# Side-chain swaps in a nanobody against a DUF2282 protein

The target was a DUF2282 domain-containing protein from Gammaproteobacteria.

Target sequence: MNLIKTAAAATLLIVSAGSFAAKPTSIVFKGNSETADGTPFAEYTVKCSNGKQMPLTAWDKRRKWCVGEASAENCEKKQIKAAKEACDAA

Starting nanobody, numbered sequentially along the chain: ELQLVESGGGLVQAGGSLTVSCAASGYGFSVFRYHWSRQAPGKERELVATITSSGSTYYADTVKGRFTISRDNAKNTLYLQMNSLKPEDTAMYYCARRKFEFSGGYYWGQGTQVTVSG

In silico complex, binder last:
């Protein structure tokens, strides 16, 4: 049996563990909502390059973009930056 | 692909306490909100508590002040601490997450039975 094949297979598994982070491919509006105390926010879905979808929430008339369902934390001023962070977590 | 598995249910005396847990598998636990619901025999399933991705909590009036929902994002685990239990708290307890990827519905666990006697 060829030992090179065995070592190459192990190396490929290690390289696969270091795969590139997913990137946003689209940001889709889902709807408007509000918190229990009446604070309005908008819900979005970020579609990521690895096929996963992540929640993105917009607050303050879309001036603040936060990763998470109904989350007002971990926020960015720019939609695309928040979307990149969402896909990093995917 | 998300799986939710509840545990920790059992028989407890009225006035007692019990913690139930929900182990979540799948991606992105920390970015989703989670719920505990319960269903007593012959009754509709009712929402008990909600915790948001940022840790804010909401409770049904029937459990407010007695129950505490919490989460451990490092362990992908949801908890419900139940104190001052009453016979009417007897139910199958389910954890749930909205099917965000599919625009509707919920992922549900199989449930854990809590029975309050006395």

All structures and binding outcomes below were computed rather than measured.

## 1. S to K at position 53

Swapping S to K at position 53 pushed predicted binding downward. This put a long, positively charged side chain in place of a small hydroxyl in the binder's CDR2 loop. Neither version was placed reliably on the target, so contacts could not explain the loss. The starting nanobody remained the parent sequence, the one on which the next swap was made.

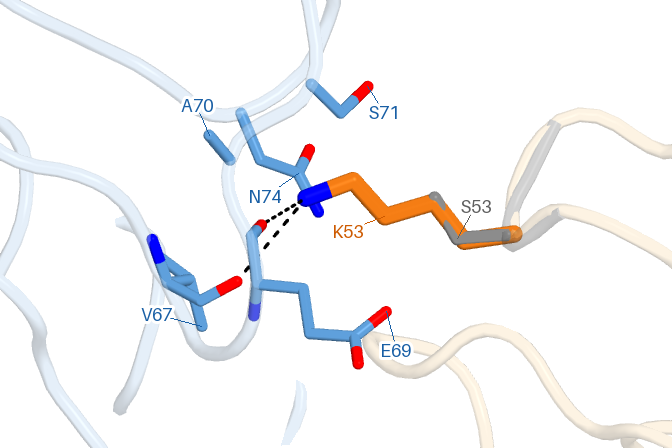
S to K at binder position 53, with the old binder overlaid on the new pose, the old side chain gray, the new one orange, and target V67, E69, A70, S71 and N74 blue. Only one of the repeated predictions is pictured each time, with dashes for its possible hydrogen bonds; some don't hold up in repeat predictions, and the text doesn't count them.

## 2. E to Y at position 101

With E to Y at position 101, modelled affinity seemed lower than that of the parent sequence. CDR3 gave up a negative charge for an aromatic ring, but the binding geometry was uncertain both before and after. The swap was dropped.

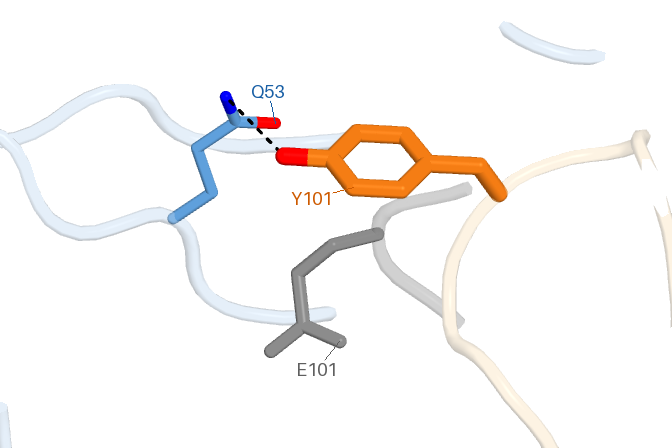
E to Y at binder position 101 with target Q53, the old binder overlaid on the new pose.

## 3. V to R at position 31

The design with V to R at position 31 was set against the parent sequence, and its predicted binding was inferior. A compact hydrophobic residue in CDR1 had become large and charged. That may have suited the site poorly, though there was no dependable pose to check. V31 stayed.

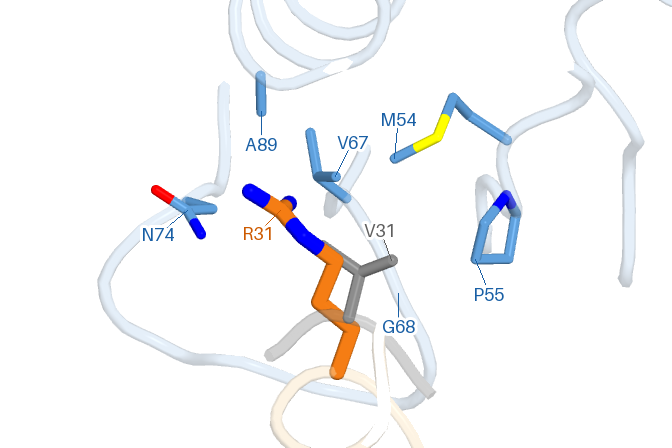
V to R at binder position 31, with target M54, P55, V67 and G68.

## 4. Y to T at position 27

The expected effect on affinity of Y to T at position 27 was detrimental. Threonine kept a hydroxyl in this part of CDR1 but lacked tyrosine's ring and reach. With neither complex well defined, no particular contact could be blamed. Y27 was retained.

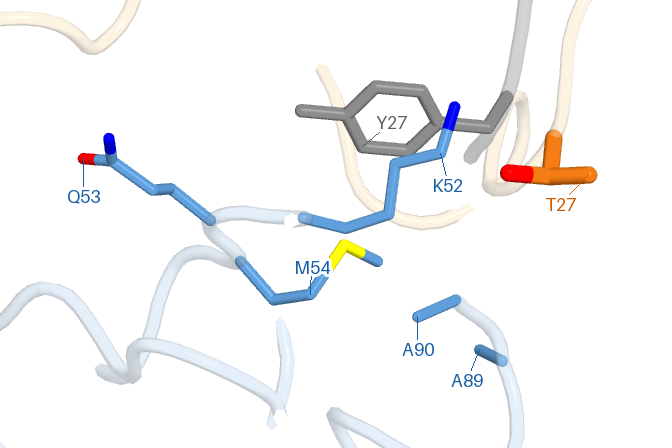
Y to T at binder position 27, with target K52, Q53, M54, A89 and A90.

## 5. F to L at position 32

Upon swapping F to L at position 32, the complex was predicted to form less readily. Leucine preserved the hydrophobic character of this CDR1 residue, which hinted that size or ring shape also mattered. The poses were too uncertain to confirm this, and the parent sequence stood.

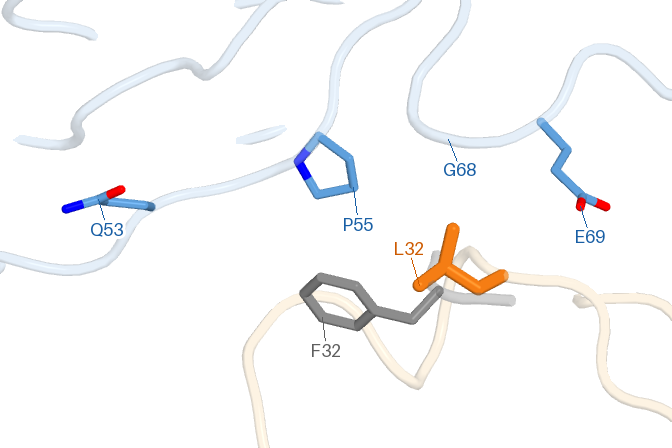
F to L at binder position 32, with target Q53, P55, G68 and E69.

## 6. F to K at position 32

Swapping F to K at position 32 drove computed binding down. A flexible, charged chain fell short of phenylalanine, as leucine had. Loss of the ring was a plausible common cause, although again there were no trustworthy contacts to inspect. Lysine was not kept.

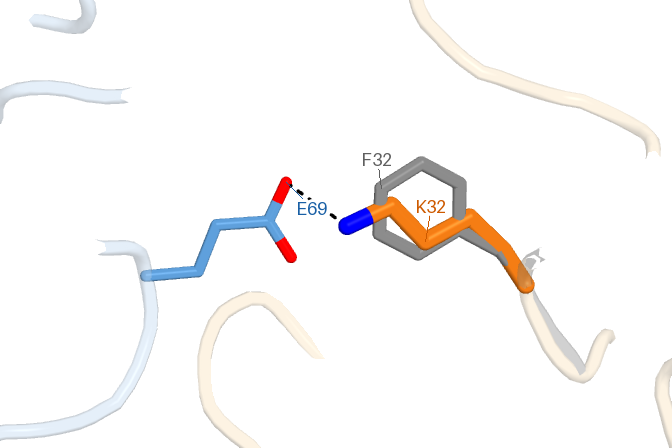
F to K at binder position 32 with target E69, the old binder overlaid on the new pose.

## 7. F to V at position 32

The design with F to V at position 32 appeared to have lower predicted affinity than the parent sequence. Its placement on the target was also unresolved. Leucine, lysine and valine differ in size and polarity, yet all lost ground, suggesting a preference for a broad aromatic side chain. F32 stayed.

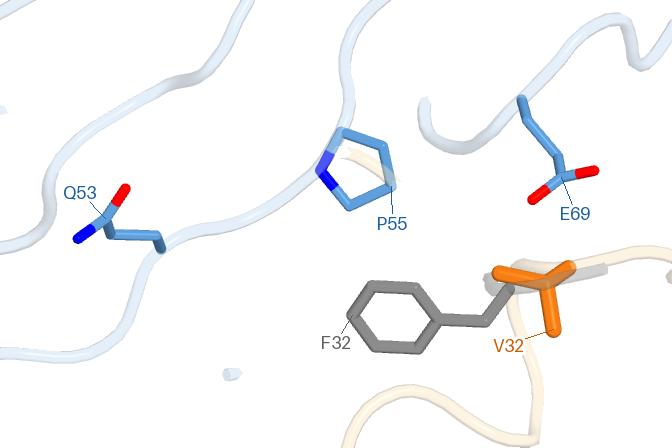
F to V at binder position 32, with target Q53, P55 and E69.

## 8. S to Q at position 54

Set against the parent sequence, the design with S to Q at position 54 was superior in predicted binding. Unlike its predecessor, it adopted a well-defined pose. Q54 in CDR2 hydrogen-bonded to target S71 and to the backbone of target E73, and rested against both residues.

Glutamine reaches farther than serine, and its amide can both donate and accept hydrogen bonds, which probably let it engage this target loop. This design became the parent sequence.

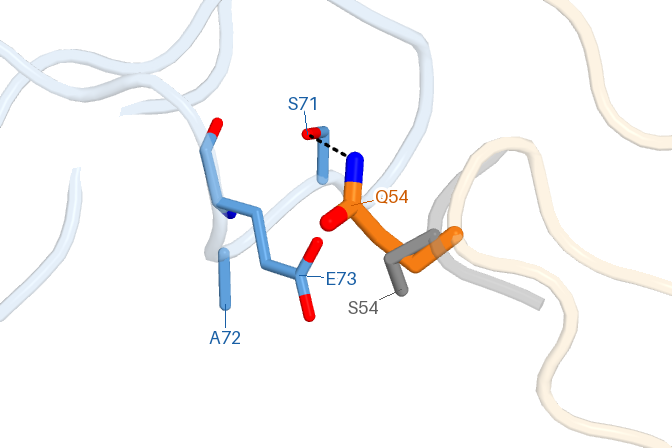
S to Q at binder position 54, with target S71, A72 and E73.

## 9. Y to F at position 27

The effect of Y to F at position 27 on modelled affinity was strongly detrimental. In the parent sequence, Y27 lay against target K52 and M54 and hydrogen-bonded to the backbone of target Q53. With phenylalanine, the binder no longer had a reliable placement. Only the hydroxyl had been removed, so its bond to the target strand was probably an important anchor. The swap was discarded.

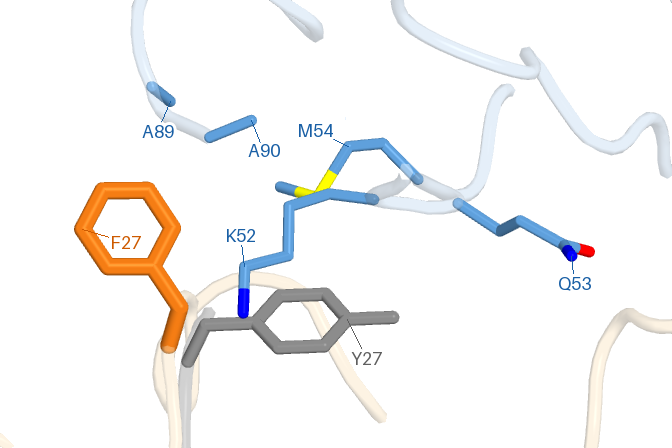
Y to F at binder position 27, with target K52, Q53, M54, A89 and A90.

## 10. F to E at position 100

After F to E at position 100, the complex was expected to form less readily. F100 in CDR3 had nestled against target K30, T45 and P55, with its backbone hydrogen-bonded to K30. The glutamate design had no dependable pose. An acid near a lysine can look attractive, but the ring's nonpolar surface seemed to be worth more than a possible charge pair. F100 was kept.

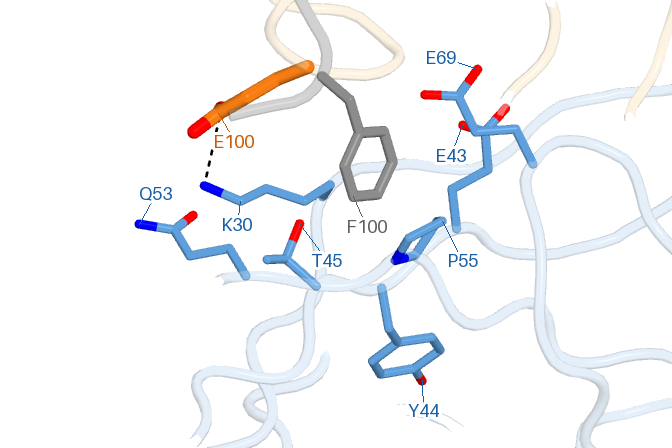
F to E at binder position 100, with target K30, E43, T45, P55 and E69.

## 11. R to A at position 33

Swapping R to A at position 33 pushed predicted binding sharply upward. R33 in CDR1 had pressed against target E69 and formed a salt bridge with it. Alanine kept only the hydrogen bond from its own backbone to E69.

Contacts in CDR3 shifted too. The backbone of binder F100 now bonded to target T45 instead of K30, although its packing against T45 was lost. The backbone of binder K99 took up a bond to K30, and binder R98 came close to that same lysine despite their like charges. Removing the bulky arginine may have let the loops settle better, outweighing the lost salt bridge. A33 joined Q54 in the parent sequence.

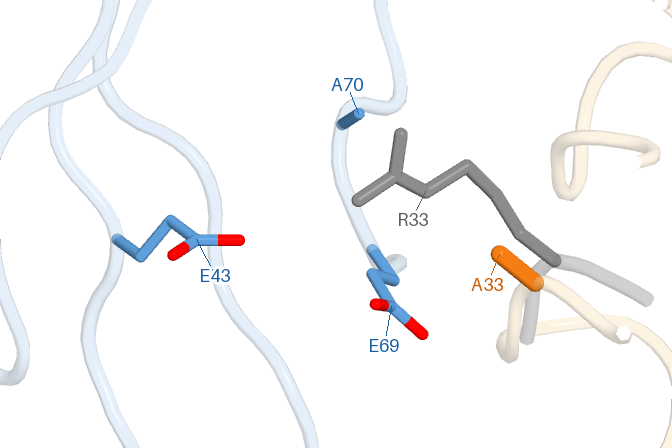
R to A at binder position 33, with target E43, E69 and A70.

## 12. Y to F at position 27

Made on the updated parent sequence, Y to F at position 27 appeared to lower computed affinity. This time the pose could be interpreted. F27 touched target A90, having lost tyrosine's packing with target K52 and M54 and its bond to the Q53 backbone. This supported the idea that the hydroxyl held the ring along that strand. Y27 stayed.

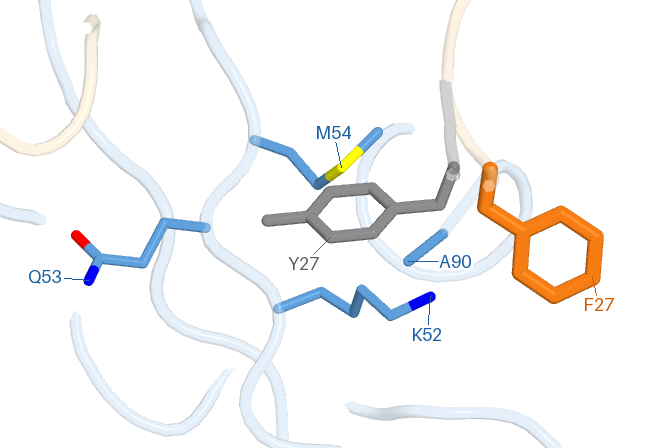
Y to F at binder position 27, with target K52, Q53, M54 and A90.

## 13. F to G at position 102

The design with F to G at position 102 was compared with the parent sequence, and its predicted binding was superior. F102 in CDR3 had leaned on target V28, whereas glycine only grazed target Q53. Elsewhere, binder Q54 recovered its hydrogen bond to the backbone of target E73, seen in design 8 but since lost.

The local contacts did not explain the gain. Glycine's flexibility or lack of bulk may have eased the fit of the binder as a whole. G102 was carried forward.

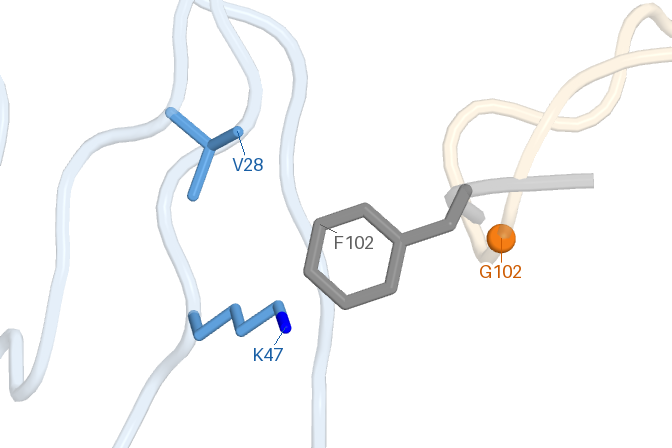
F to G at binder position 102, with target V28 and K47.

## 14. F to Y at position 100

For F to Y at position 100, the expected effect on affinity was severely detrimental. F100 had contacted target K30, P55 and E69 and made a backbone hydrogen bond to T45. Tyrosine lay against T45, P55 and E69, but lost that bond and the K30 contact. The backbone bond from binder K99 to target K30 also disappeared.

Binder R98 no longer sat near the like charge of K30, but this evidently did not compensate. The added hydroxyl probably displaced CDR3 from a site better suited to a nonpolar ring. The parent sequence was unchanged.

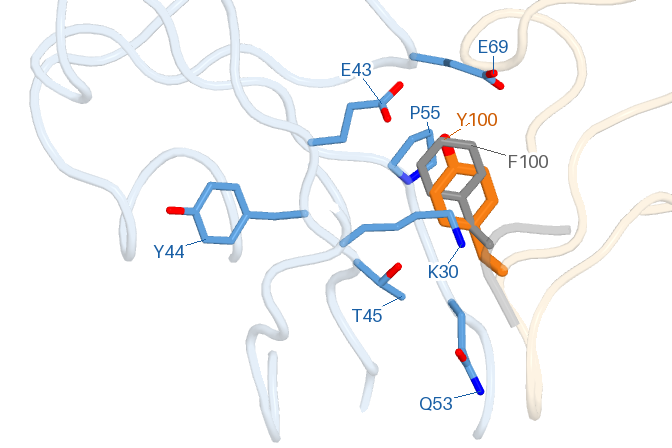
F to Y at binder position 100, with target K30, T45, P55 and E69.

## 15. V to D at position 31

Upon swapping V to D at position 31, the complex was predicted to form far less readily. V31 had sat against target M54 and P55 and shared a backbone-to-backbone hydrogen bond with target E69. The aspartate design could not be placed with confidence. Burying a charge against nonpolar residues is costly, which could explain the results for both aspartate and the earlier arginine. V31 was retained.

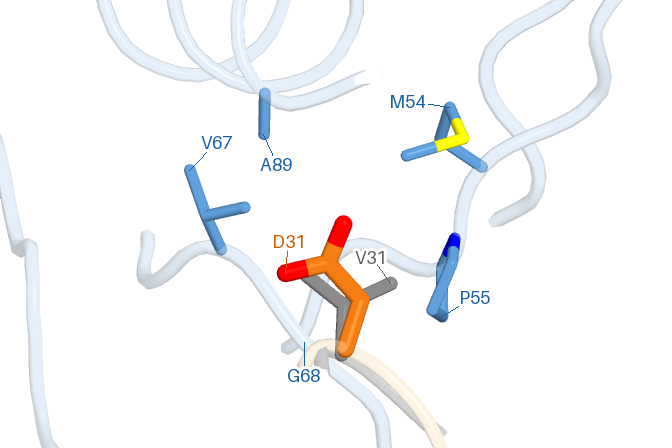
V to D at binder position 31, the variant overlaid on the earlier design's pose, with target M54, P55, V67 and G68.

## 16. S to R at position 53

Swapping S to R at position 53 sent modelled binding steeply downward. Serine had hydrogen-bonded to the backbone of target E69. Arginine instead bonded to the backbone of target V67 and lay against that residue. Binder V31 also gained contact with V67 but lost its backbone bond to E69, while binder Q54 lost both its hydrogen bond and its packing with target A72.

Together with the earlier lysine result, this suggested that a long, positive side chain disturbed a close fit against the target loop. S53 stayed.

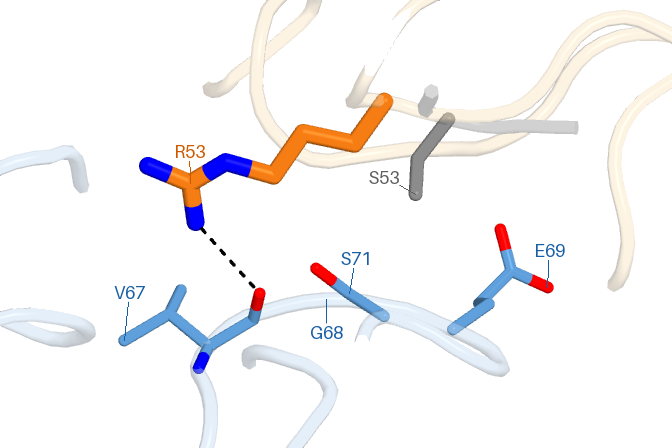
S to R at binder position 53, with target V67, G68, E69 and S71.

## What this target wanted from a binder

Design 13 was the best overall, combining R to A at position 33, S to Q at position 54 and F to G at position 102. Its predicted binding was far better than that of the starting nanobody, and its interface was modelled with confidence.

Final sequence: ELQLVESGGGLVQAGGSLTVSCAASGYGFSVFAYHWSRQAPGKERELVATITSQGSTYYADTVKGRFTISRDNAKNTLYLQMNSLKPEDTAMYYCARRKFEGSGGYYWGQGTQVTVSG

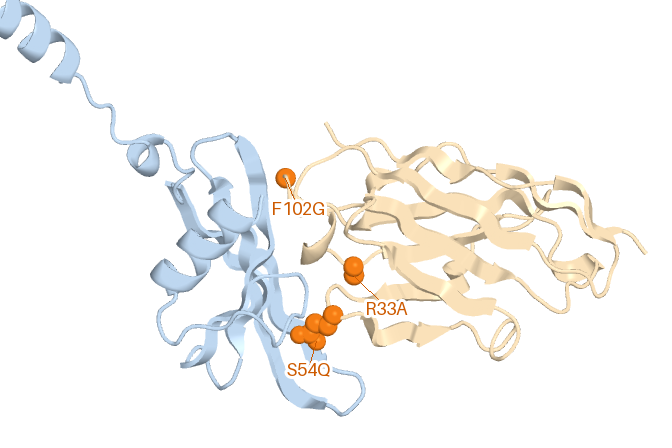
The whole final complex, with the target pale blue, the binder pale orange and the side chains that differ from the start as orange spheres.

Along the target's strands, the predictions favored aromatic and nonpolar binder residues: Y27 against K52 and M54, V31 against M54 and P55, F32 against P55, and F100 against K30 and P55. The aromatics were not interchangeable. Position 27 did best with tyrosine, whose hydroxyl could reach the target's Q53 backbone, while position 100 did best with phenylalanine.

At the target loop from E69 to E73, the predictions favored neutral side chains and hydrogen bonds involving the backbone. The binder supplied these with a small alanine at 33, a short serine at 53 and a longer glutamine at 54. Binder R98 formed salt bridges with target E43 and E69, though no swap tested its contribution. In the same CDR3 loop, glutamate was preferred to tyrosine at 101, beside target Q53, and glycine to phenylalanine at 102.

The predictions argued against charges at binder positions 31, 32 and 100, removal of the rings at 27 and 32, and long, positive side chains at 33 and 53, even though the target loop facing those last two positions was acidic.